Designing a nanobody against a glutathione S-transferase family protein

The target is a glutathione S-transferase family protein from Hyphomicrobiales, or possibly one domain of it. The site is a mostly helical surface with a loop alongside, where aromatic and aliphatic side chains lie among charged ones.

The target sequence: MKLIWSPTSPFARKVRVAAYELGLHERLTLEALNVQPGKLNPEYATSVNPLRKIPALILDDGEAIVDSLIICDYLDALAGGDRIIPAANPERARVLTAHSIANGVIDTLVQLRYETWLRPEELRWQVWSDDLWDRVVHGLSWLEQRAGAPRDRFDLAAITTACMLGYLDLRFAGAAWREKFPALAAFEAAVRDRPSLGNTAPPQG

The starting nanobody, 113 residues long: QVQLQESGGGLVQAGGSLRLSCAASGNTSNVNVMGWYRQAPGKEREFVAAISVLLVPNYADSVKGRFTISRDNAKNTVYLQMNSLKPEDTAVYYCASGAGRYWGQGTQVTVSS

The predicted pose of the binder on its target:
Amino acid sequence: MKLIWSPTSPFARKVRVAAYELGLHERLTLEALNVQPGKLNPEYATSVNPLRKIPALILDDGEAIVDSLIICDYLDALAGGDRIIPAANPERARVLTAHSIANGVIDTLVQLRYETWLRPEELRWQVWSDDLWDRVVHGLSWLEQRAGAPRDRFDLAAITTACMLGYLDLRFAGAAWREKFPALAAFEAAVRDRPSLGNTAPPQG
Amino acid sequence: QVQLQESGGGLVQAGGSLRLSCAASGNTSNVNVMGWYRQAPGKEREFVAAISVLLVPNYADSVKGRFTISRDNAKNTVYLQMNSLKPEDTAVYYCASGAGRYWGQGTQVTVSS
């Protein structure tokens, strides 16, 4: 199976962490693709992902699976199911909801990254940036309230939360999130040395 | 529900410095971004700088390198250090929060040539 990825994509990291945790990482061949606003990548759009997003999982028969959540669900089923995504409600719904909040924070941080890195200053609307930061803080607060609970397993919500915090450190270095959110800080410290997170850490810069 | 109080404005010669403060009071648990706008006579209000509760700053290009915003979360206070001031920086400076929902009364900054 081939994973279309980049070293700094938190969504691609989510899939790689999941593959490590499921014992499937050796079945992935990595193919790099750089995506950002303004890069149309027309061959990728035509043949793999019409929305031009990464990651994408290309199966041995050439079929593409997107997005990172669906790829993780595919890998979980391949490993026997009920591993990182619970099979039954209400636990399944709780894990997927927490995944959605963490994933939504990552999406919001990516938008903030593009606003400050790529959007010309004269085209920025500060009300929008304030709105985005407000979403980030509410999402982190919601996750903070739940971060101290023991887990039966390192599930998809935990994986995605770890990738979210890693992305904060990568692109928003100096953000005082550890000071503001001590339960998330303790969670991050407890999981950072897992091989799945250590082997997938993004390069600096 | 949130009150914003500015201080630190005044008259300064070009090339000089001023430090503005804005203290937030009331229901500050929902004040995630605080910042500064300014309005010169006959001009529209424009963005100057903002800083999140995570201490990540953002600046207008016209003030980058000259102005520094900082925040003390324990005091619910933001500071704007304005260095290398130019006559073009003359304006009323407003503290703002809540994505434009809360505004202070403004403080006058006058930079003489």
């Amino acid at each position: 199976m081939k994973l279309i990825w980049s070293p700094t994509s938190p969504f691609a990291r989510k899939v790689r962490v999941a593959a490590y945790e499921l014992g499937l990482h050796e079945r992935l061949t990595l193919e790099a693709l750089n995506v950002q606003p303004g890069k149309l990548n027309p061959e990728y759009a035509t043949s793999v992902n019409p929305l031009r997003k990464i990651p994408a999982l290309i199966l041995d028969d050439g079929e593409a699976i997107v997005d990172s959540l669906i790829i993780c669900d595919y890998l979980d089923a391949l490993a026997g199911g009920d591993r990182i995504i619970p099979a039954a409600n209400p636990e399944r719904a709780r894990v997927l909801t927490a995944h959605s909040i963490a994933n939504g924070v990552i999406d919001t941080l990516v938008q903030l990254r593009y606003e400050t890195w790529l959007r010309p200053e004269e085209l920025r609307w500060q009300v929008w940036s304030d709105d985005l930061w407000d979403r980030v803080v509410h999402g982190l607060s919601w996750l903070e309230q739940r971060a101290g609970a023991p887990r039966d397993r390192f599930d998809l919500a935990a994986i995605t939360t770890a990738c979210m915090l890693g992305y904060l450190d990568l692109r928003f270095a100096g953000a005082a999130w550890r000071e503001k959110f001590p339960a998330l800080a303790a969670f991050e410290a407890a999981v950072r040395d897992r091989p799945s997170l250590g082997n997938t850490a993004p390069p600096q810069g | 529900q949130v009150q914003l109080q500015e201080s630190g404005g005044g008259l300064v010669q070009a090339g000089g410095s001023l430090r503005l403060s804005c203290a937030a009071s009331g229901n500050t648990s929902n004040v995630n971004v605080m910042g500064w706008y300014r309005q010169a006579p006959g001009k529209e209000r424009e963005f100057v700088a903002a800083i999140s509760v995570l201490l990540v700053p953002n600046y207008a290009d016209s003030v980058k390198g000259r102005f520094t915003i900082s925040r003390d979360n324990a005091k619910n206070t933001v500071y704007l250090q304005m260095n290398s001031l130019k006559p073009e920086d003359t304006a009323v400076y407003y503290c703002a929060s809540g994505a434009g929902r809360y505004w202070g009364q403004g403080t006058q900054v006058t930079v003489s040539s």

Residues are numbered sequentially along each chain, with no antibody numbering scheme. All structures and outcomes here are computed predictions, untested by experiment.

At the start, the nanobody's second binding loop, CDR2, lies against the target's Trp133 and reaches Ala175, Ala176 and Trp177. CDR1 meets the helix carrying the target's Asp130, Asp134 and Val137, while the framework touches its Glu121 and Gln126. Each round edits the nanobody and compares the result with the reference, the best design so far.

Round one puts leucine in place of Ser52 in CDR2 and threonine in place of Gly98 in CDR3. The pair is predicted to boost binding greatly and becomes the reference. Serine touched only the target's Trp133, whereas the longer, oily leucine also reaches Val137. Glycine had no lasting contact, but threonine rests against the target's Asp130 and Asp134, and the neighbouring nanobody Ala99 gains a backbone hydrogen bond to Asp130. Anchoring CDR3 plausibly helps, though neither edit can claim the gain alone.

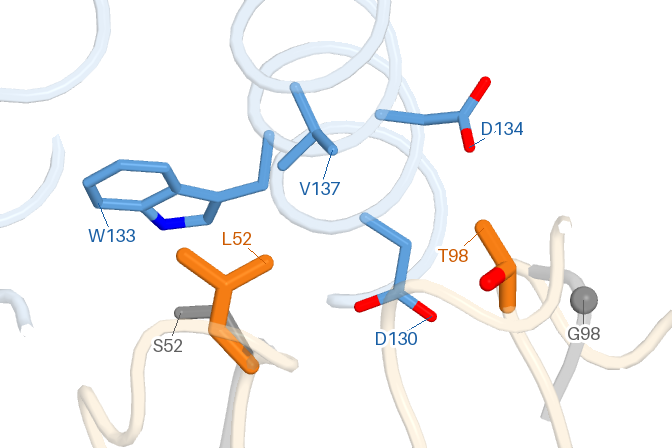
Leu52 and Thr98 near the target's Asp130, Trp133, Asp134 and Val137, with old side chains gray, new ones orange and target residues blue. Only one of the repeated predictions is pictured each time, with dashes for its possible hydrogen bonds; the text counts only contacts that most of the models share.

Round two tries aspartate in place of Val53 in CDR2 and isoleucine in place of Ser97 in CDR3. The design ranks far lower and is dropped. Valine lay against the target's Val137 and Lys180, and serine only grazed Asp130. Aspartate might seem a partner for the lysine, but it also brings a charge beside oily Val137. The variant cannot be placed reliably, so that explanation is tentative.

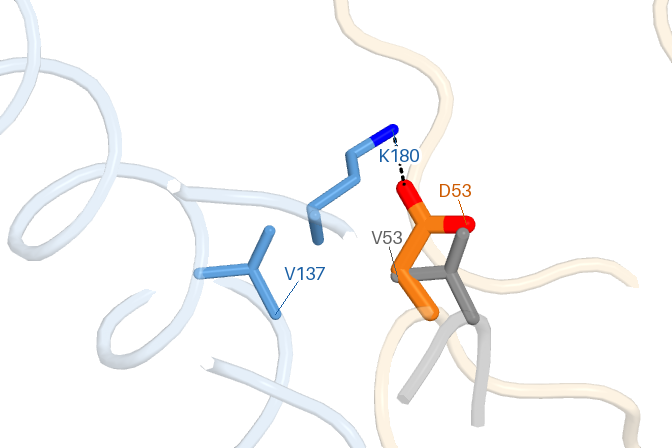
Aspartate in place of Val53, with the target's Val137 and Lys180.

With asparagine in place of Leu52 and arginine in place of Ser97, round three comes out far behind in the prediction, and the reference stays. Asparagine keeps the target's Trp133 but loses Val137. Arginine finds no lasting partner despite the acidic residues nearby, and the nanobody's Thr98 leaves Asp130 and Asp134. CDR2 gains contacts elsewhere, so a disturbed CDR3 may be the larger cost.

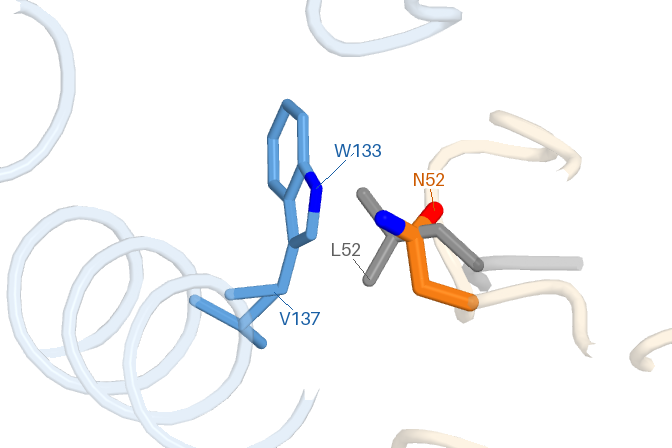
Asparagine in place of Leu52, with the target's Trp133 and Val137.

Round four brings phenylalanine in place of Val56 and glutamate in place of Asn58, both in CDR2. This ranks higher, and both edits are kept. Valine reached only the target's Ala175, while the aromatic ring adds Trp133 and Phe172. Glutamate preserves asparagine's hydrogen bond to the target's Gln126 and adds one to Trp133. Together these gains seem to outweigh its closeness to the similarly charged Asp130.

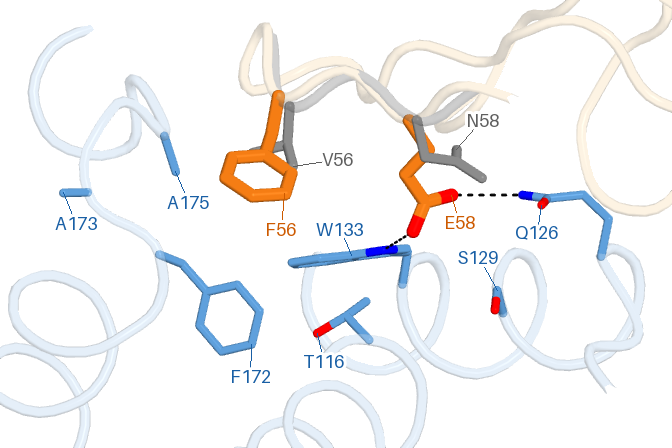
Phe56 and Glu58 with the target's Gln126, Trp133, Phe172 and Ala175.

In round five, glutamate in place of Val53 and leucine in place of Glu58 are predicted to diminish binding sharply. Neither is kept. No dependable binding arrangement emerges, but the chemistry suggests two costs: an acid again replaces the valine beside the target's Val137, and leucine's side chain cannot make the hydrogen bonds to Gln126 and Trp133.

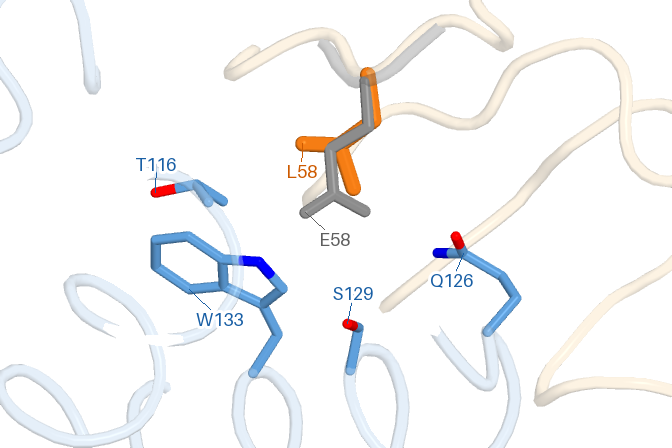
Leucine in place of Glu58, laid onto the earlier design's pose, with the target's Gln126, Ser129 and Trp133.

Valine in place of Leu54 and arginine in place of Leu55, both in CDR2, make up round six. The variant ranks much lower and is set aside. Leu54 touched the target's Val137, Trp177 and Lys180, and its backbone hydrogen-bonded to that of Ala176, against which Leu55 rested. The new placement is uncertain. Valine may be too short for this recess, and arginine may suit the alanine surface poorly.

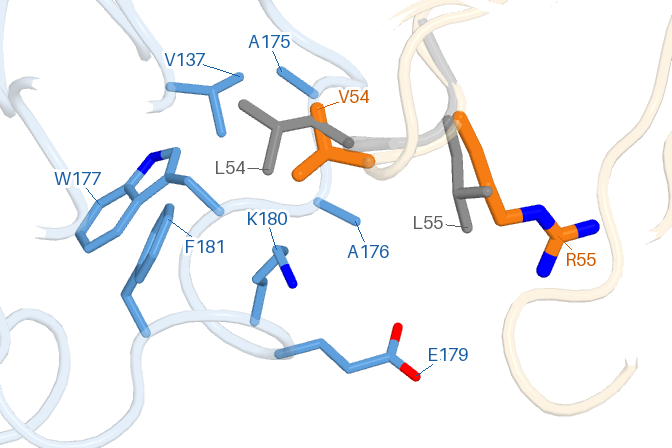
Val54 and Arg55, laid onto the earlier design's pose, with the target's Ala176, Trp177 and Lys180.

Round seven tests isoleucine in place of Val53 and arginine in place of Thr98. It falls well behind in the prediction, leaving the reference unchanged. Isoleucine holds the target's Val137 but loses Lys180. Arginine gives up threonine's contacts with Asp130 and Asp134, and the backbone hydrogen bond from the nanobody's Ala99 disappears. Opposite charges evidently do not guarantee a salt bridge, perhaps because this spot needs something compact.

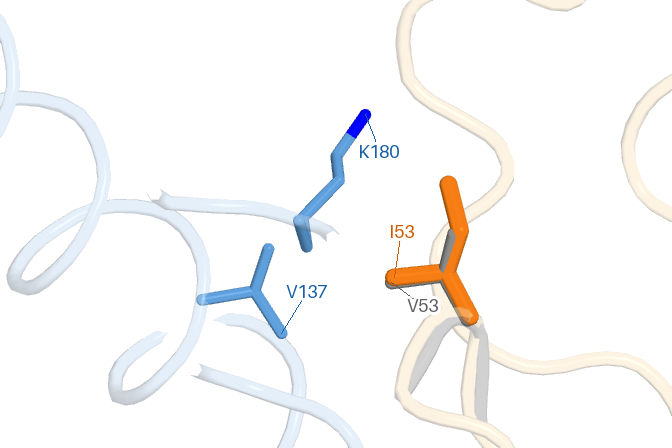
Isoleucine in place of Val53, with the target's Val137 and Lys180.

Round eight uses leucine in place of Ser97 and aspartate in place of Thr98. The design ranks far lower and is discarded, with no trustworthy placement on the target. Where threonine sat against the target's Asp130 and Asp134, a third acid would probably be repelled. Leucine may also crowd CDR3, since every larger residue tried at 97 has appeared in a losing pair.

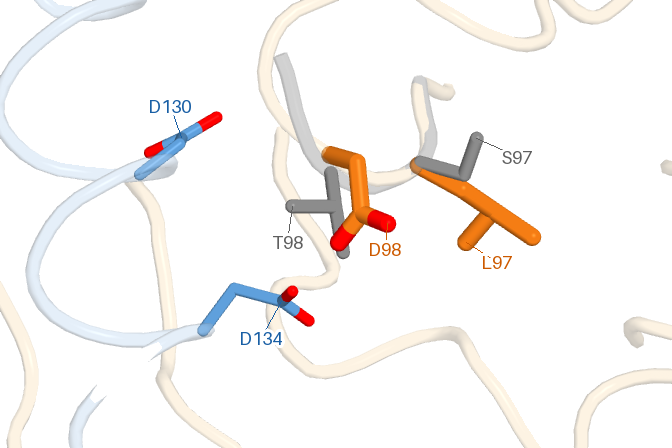
Leu97 and Asp98, laid onto the earlier design's pose, with the target's Asp130 and Asp134.

For round nine, the edits are tyrosine in place of Asn32 in CDR1 and leucine in place of Glu58. Predicted binding is greatly diminished, so the reference holds. Asparagine hydrogen-bonded to the target's Asp134 and touched Val137, a fit that a bulky ring may spoil. The variant's position is unresolved, however, and giving up Glu58's hydrogen bonds could be enough to explain the result.

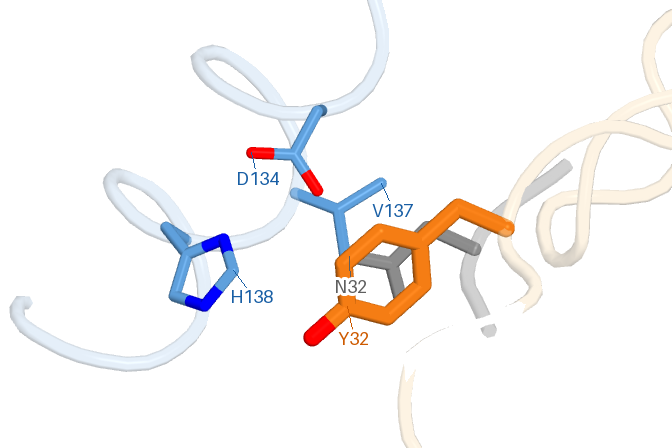
Tyrosine in place of Asn32, with the target's Asp134, Val137 and His138.

Round ten combines asparagine in place of Leu52 with leucine in place of Phe56. It comes out ahead in the prediction and becomes the reference. Asparagine again keeps the target's Trp133 and loses Val137. Leucine retains the ring's contacts with Trp133, Phe172 and Ala175 and adds Gly174, while the nanobody's Glu58 gains a hydrogen bond to the target's Ser129. The smaller side chains may let CDR2 settle better. Asn52 also featured in round three, so that loss probably owed more to Arg97 or to the combination.

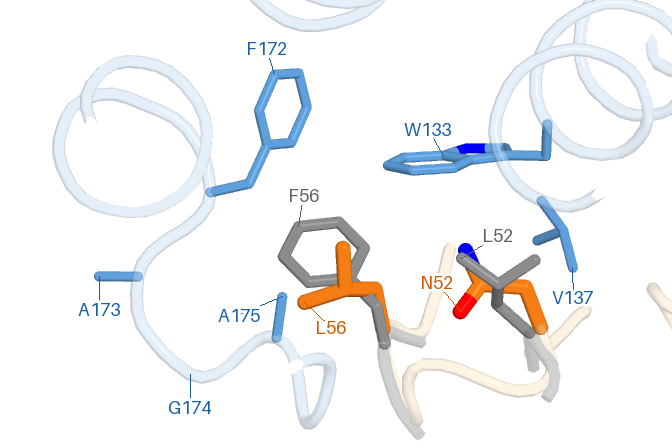
Asn52 and Leu56 with the target's Trp133, Phe172, Gly174 and Ala175.

Round eleven puts tyrosine in place of both Asn30 and Val33 in CDR1. The result ranks much lower and is not retained. Asparagine only brushed the target's Asp134 and His138, while valine sat against Asp130. Two large rings may be more than this edge can accommodate, though no reliable structure shows which is at fault.

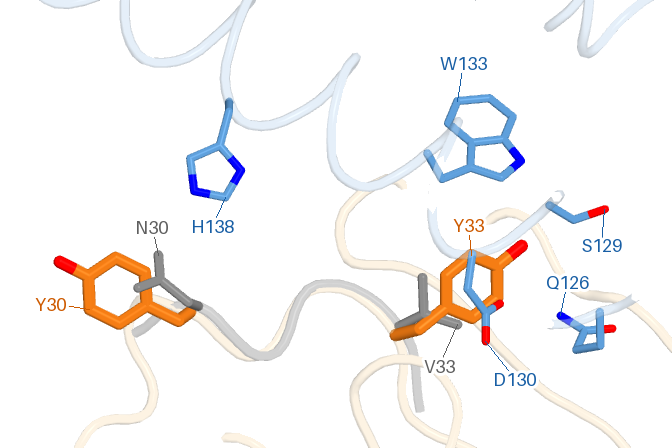
Tyr30 and Tyr33 with the target's Asp130, Trp133 and His138.

Methionine in place of Leu54 and glutamate in place of Arg101 in CDR3 come next, in round twelve. They are predicted to boost binding and are carried forward. Methionine keeps the target's Ala175, Trp177 and the backbone bond to Ala176, and trades Lys180 for Trp133, Leu140 and Phe181. Its long, flexible chain appears to reach further into the hydrophobic recess. Position 101 has no lasting target contact before or after, so methionine is the likelier contributor, although it is not tested alone.

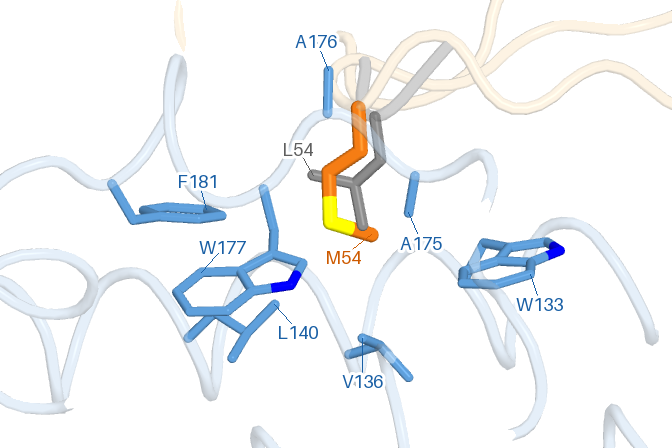
Methionine in place of Leu54, with the target's Trp133, Leu140, Trp177 and Phe181.

Round thirteen has serine in place of both Ala99 and Gly100 in CDR3. It ranks lower, and the reference stands. Alanine touched the target's Val127 and made a backbone hydrogen bond to Asp130, whereas serine merely skims Asp130, Asp131 and Asp134. Position 100 loses its faint contact with Asp130, and the nanobody's Thr98 lets go of Asp134. Even small additions seem to shift this loop.

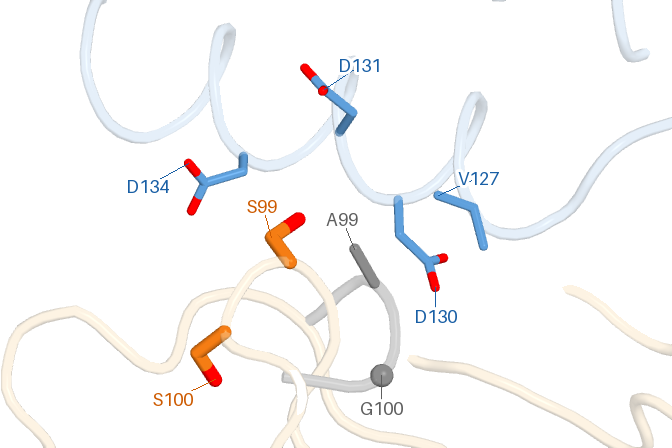
Ser99 and Ser100 with the target's Val127, Asp130, Asp131 and Asp134.

In round fourteen, alanine in place of Asn30 and arginine in place of Asn52 come out far behind in the prediction and are dropped. Position 30 keeps its faint contacts. Asn52 only grazed the target's Trp133, while arginine lies against Ser129 and Trp133 and forms a salt bridge with Asp130. Its neighbours rearrange, however: despite some new contacts, the nanobody's Val53, Met54 and Leu55 lose the target's Val137, Leu140 and Ala176, respectively. The salt bridge may come at the expense of hydrophobic fit.

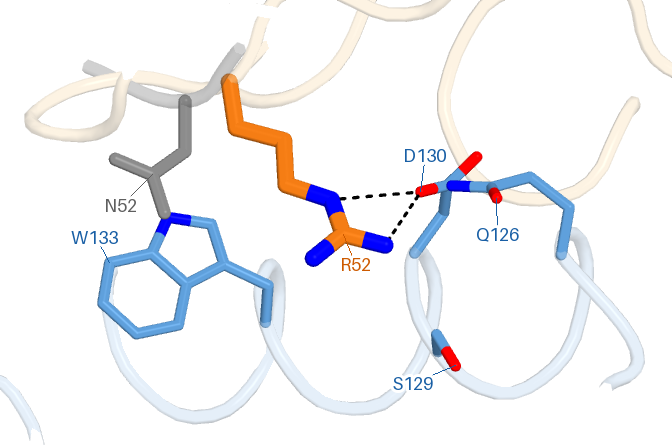
Arginine in place of Asn52, with the target's Ser129, Asp130 and Trp133.

Round fifteen tries histidine in place of Asn32 and proline in place of Ala99. The pair ranks far lower and is not adopted. Histidine keeps the hydrogen bond to the target's Asp134 and the contact with Val137, and adds His138. Proline touches Asp134 but loses Val127 and the hydrogen bond to Asp130, and it has no backbone NH to donate. The nanobody's Asp61 also loses a backbone bond to the target's Glu121. Proline looks the likelier cause.

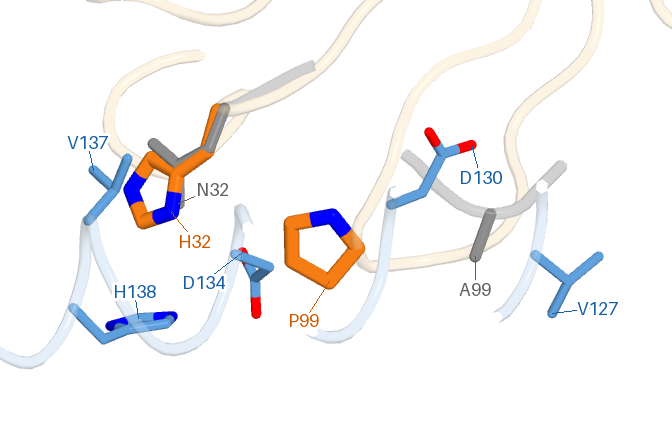
His32 and Pro99 with the target's Val127, Asp130, Asp134 and His138.

The best design is therefore the one from round twelve, which ranks far higher than the start and has a confidently predicted interface. It carries the edits Asn52, Met54, Leu56, Glu58, Thr98 and Glu101.

Its sequence: QVQLQESGGGLVQAGGSLRLSCAASGNTSNVNVMGWYRQAPGKEREFVAAINVMLLPEYADSVKGRFTISRDNAKNTVYLQMNSLKPEDTAVYYCASTAGEYWGQGTQVTVSS

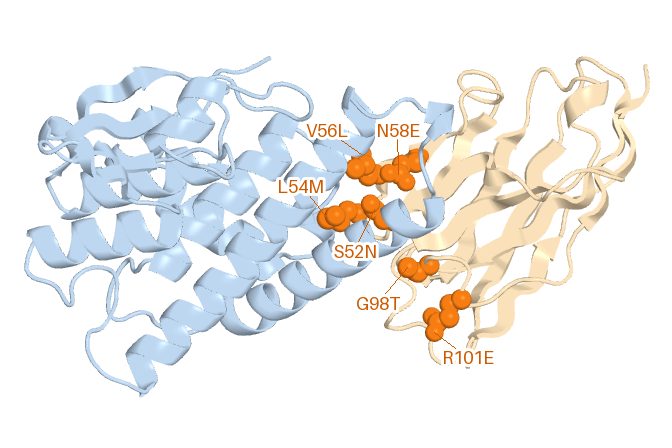
The whole final complex, with the target pale blue, the nanobody pale orange and side chains that differ from the start as orange spheres.

For this target, the predictions favor a hydrophobic CDR2 around its Trp133. That means valine at nanobody position 53 against Val137, a long flexible side chain at 54 reaching Leu140, Trp177 and Phe181, and leucines at 55 and 56 against Ala176 and Phe172. Position 58 suits a hydrogen-bonding glutamate facing the target's Gln126, Ser129 and Trp133, while 52 accepts leucine or asparagine depending on its neighbours.

Along the target's Asp130 and Asp134, the predictions favor compact nanobody residues: Asn32, Val33, Ser97, Thr98 and Ala99, with the last one's backbone free to hydrogen-bond. They disfavor acids at 53, tyrosines in CDR1, bulk at 97, charge at 98, serine or proline at 99, and arginines beside the acidic helix. Because every edit came in a pair, these are inferred preferences rather than isolated effects.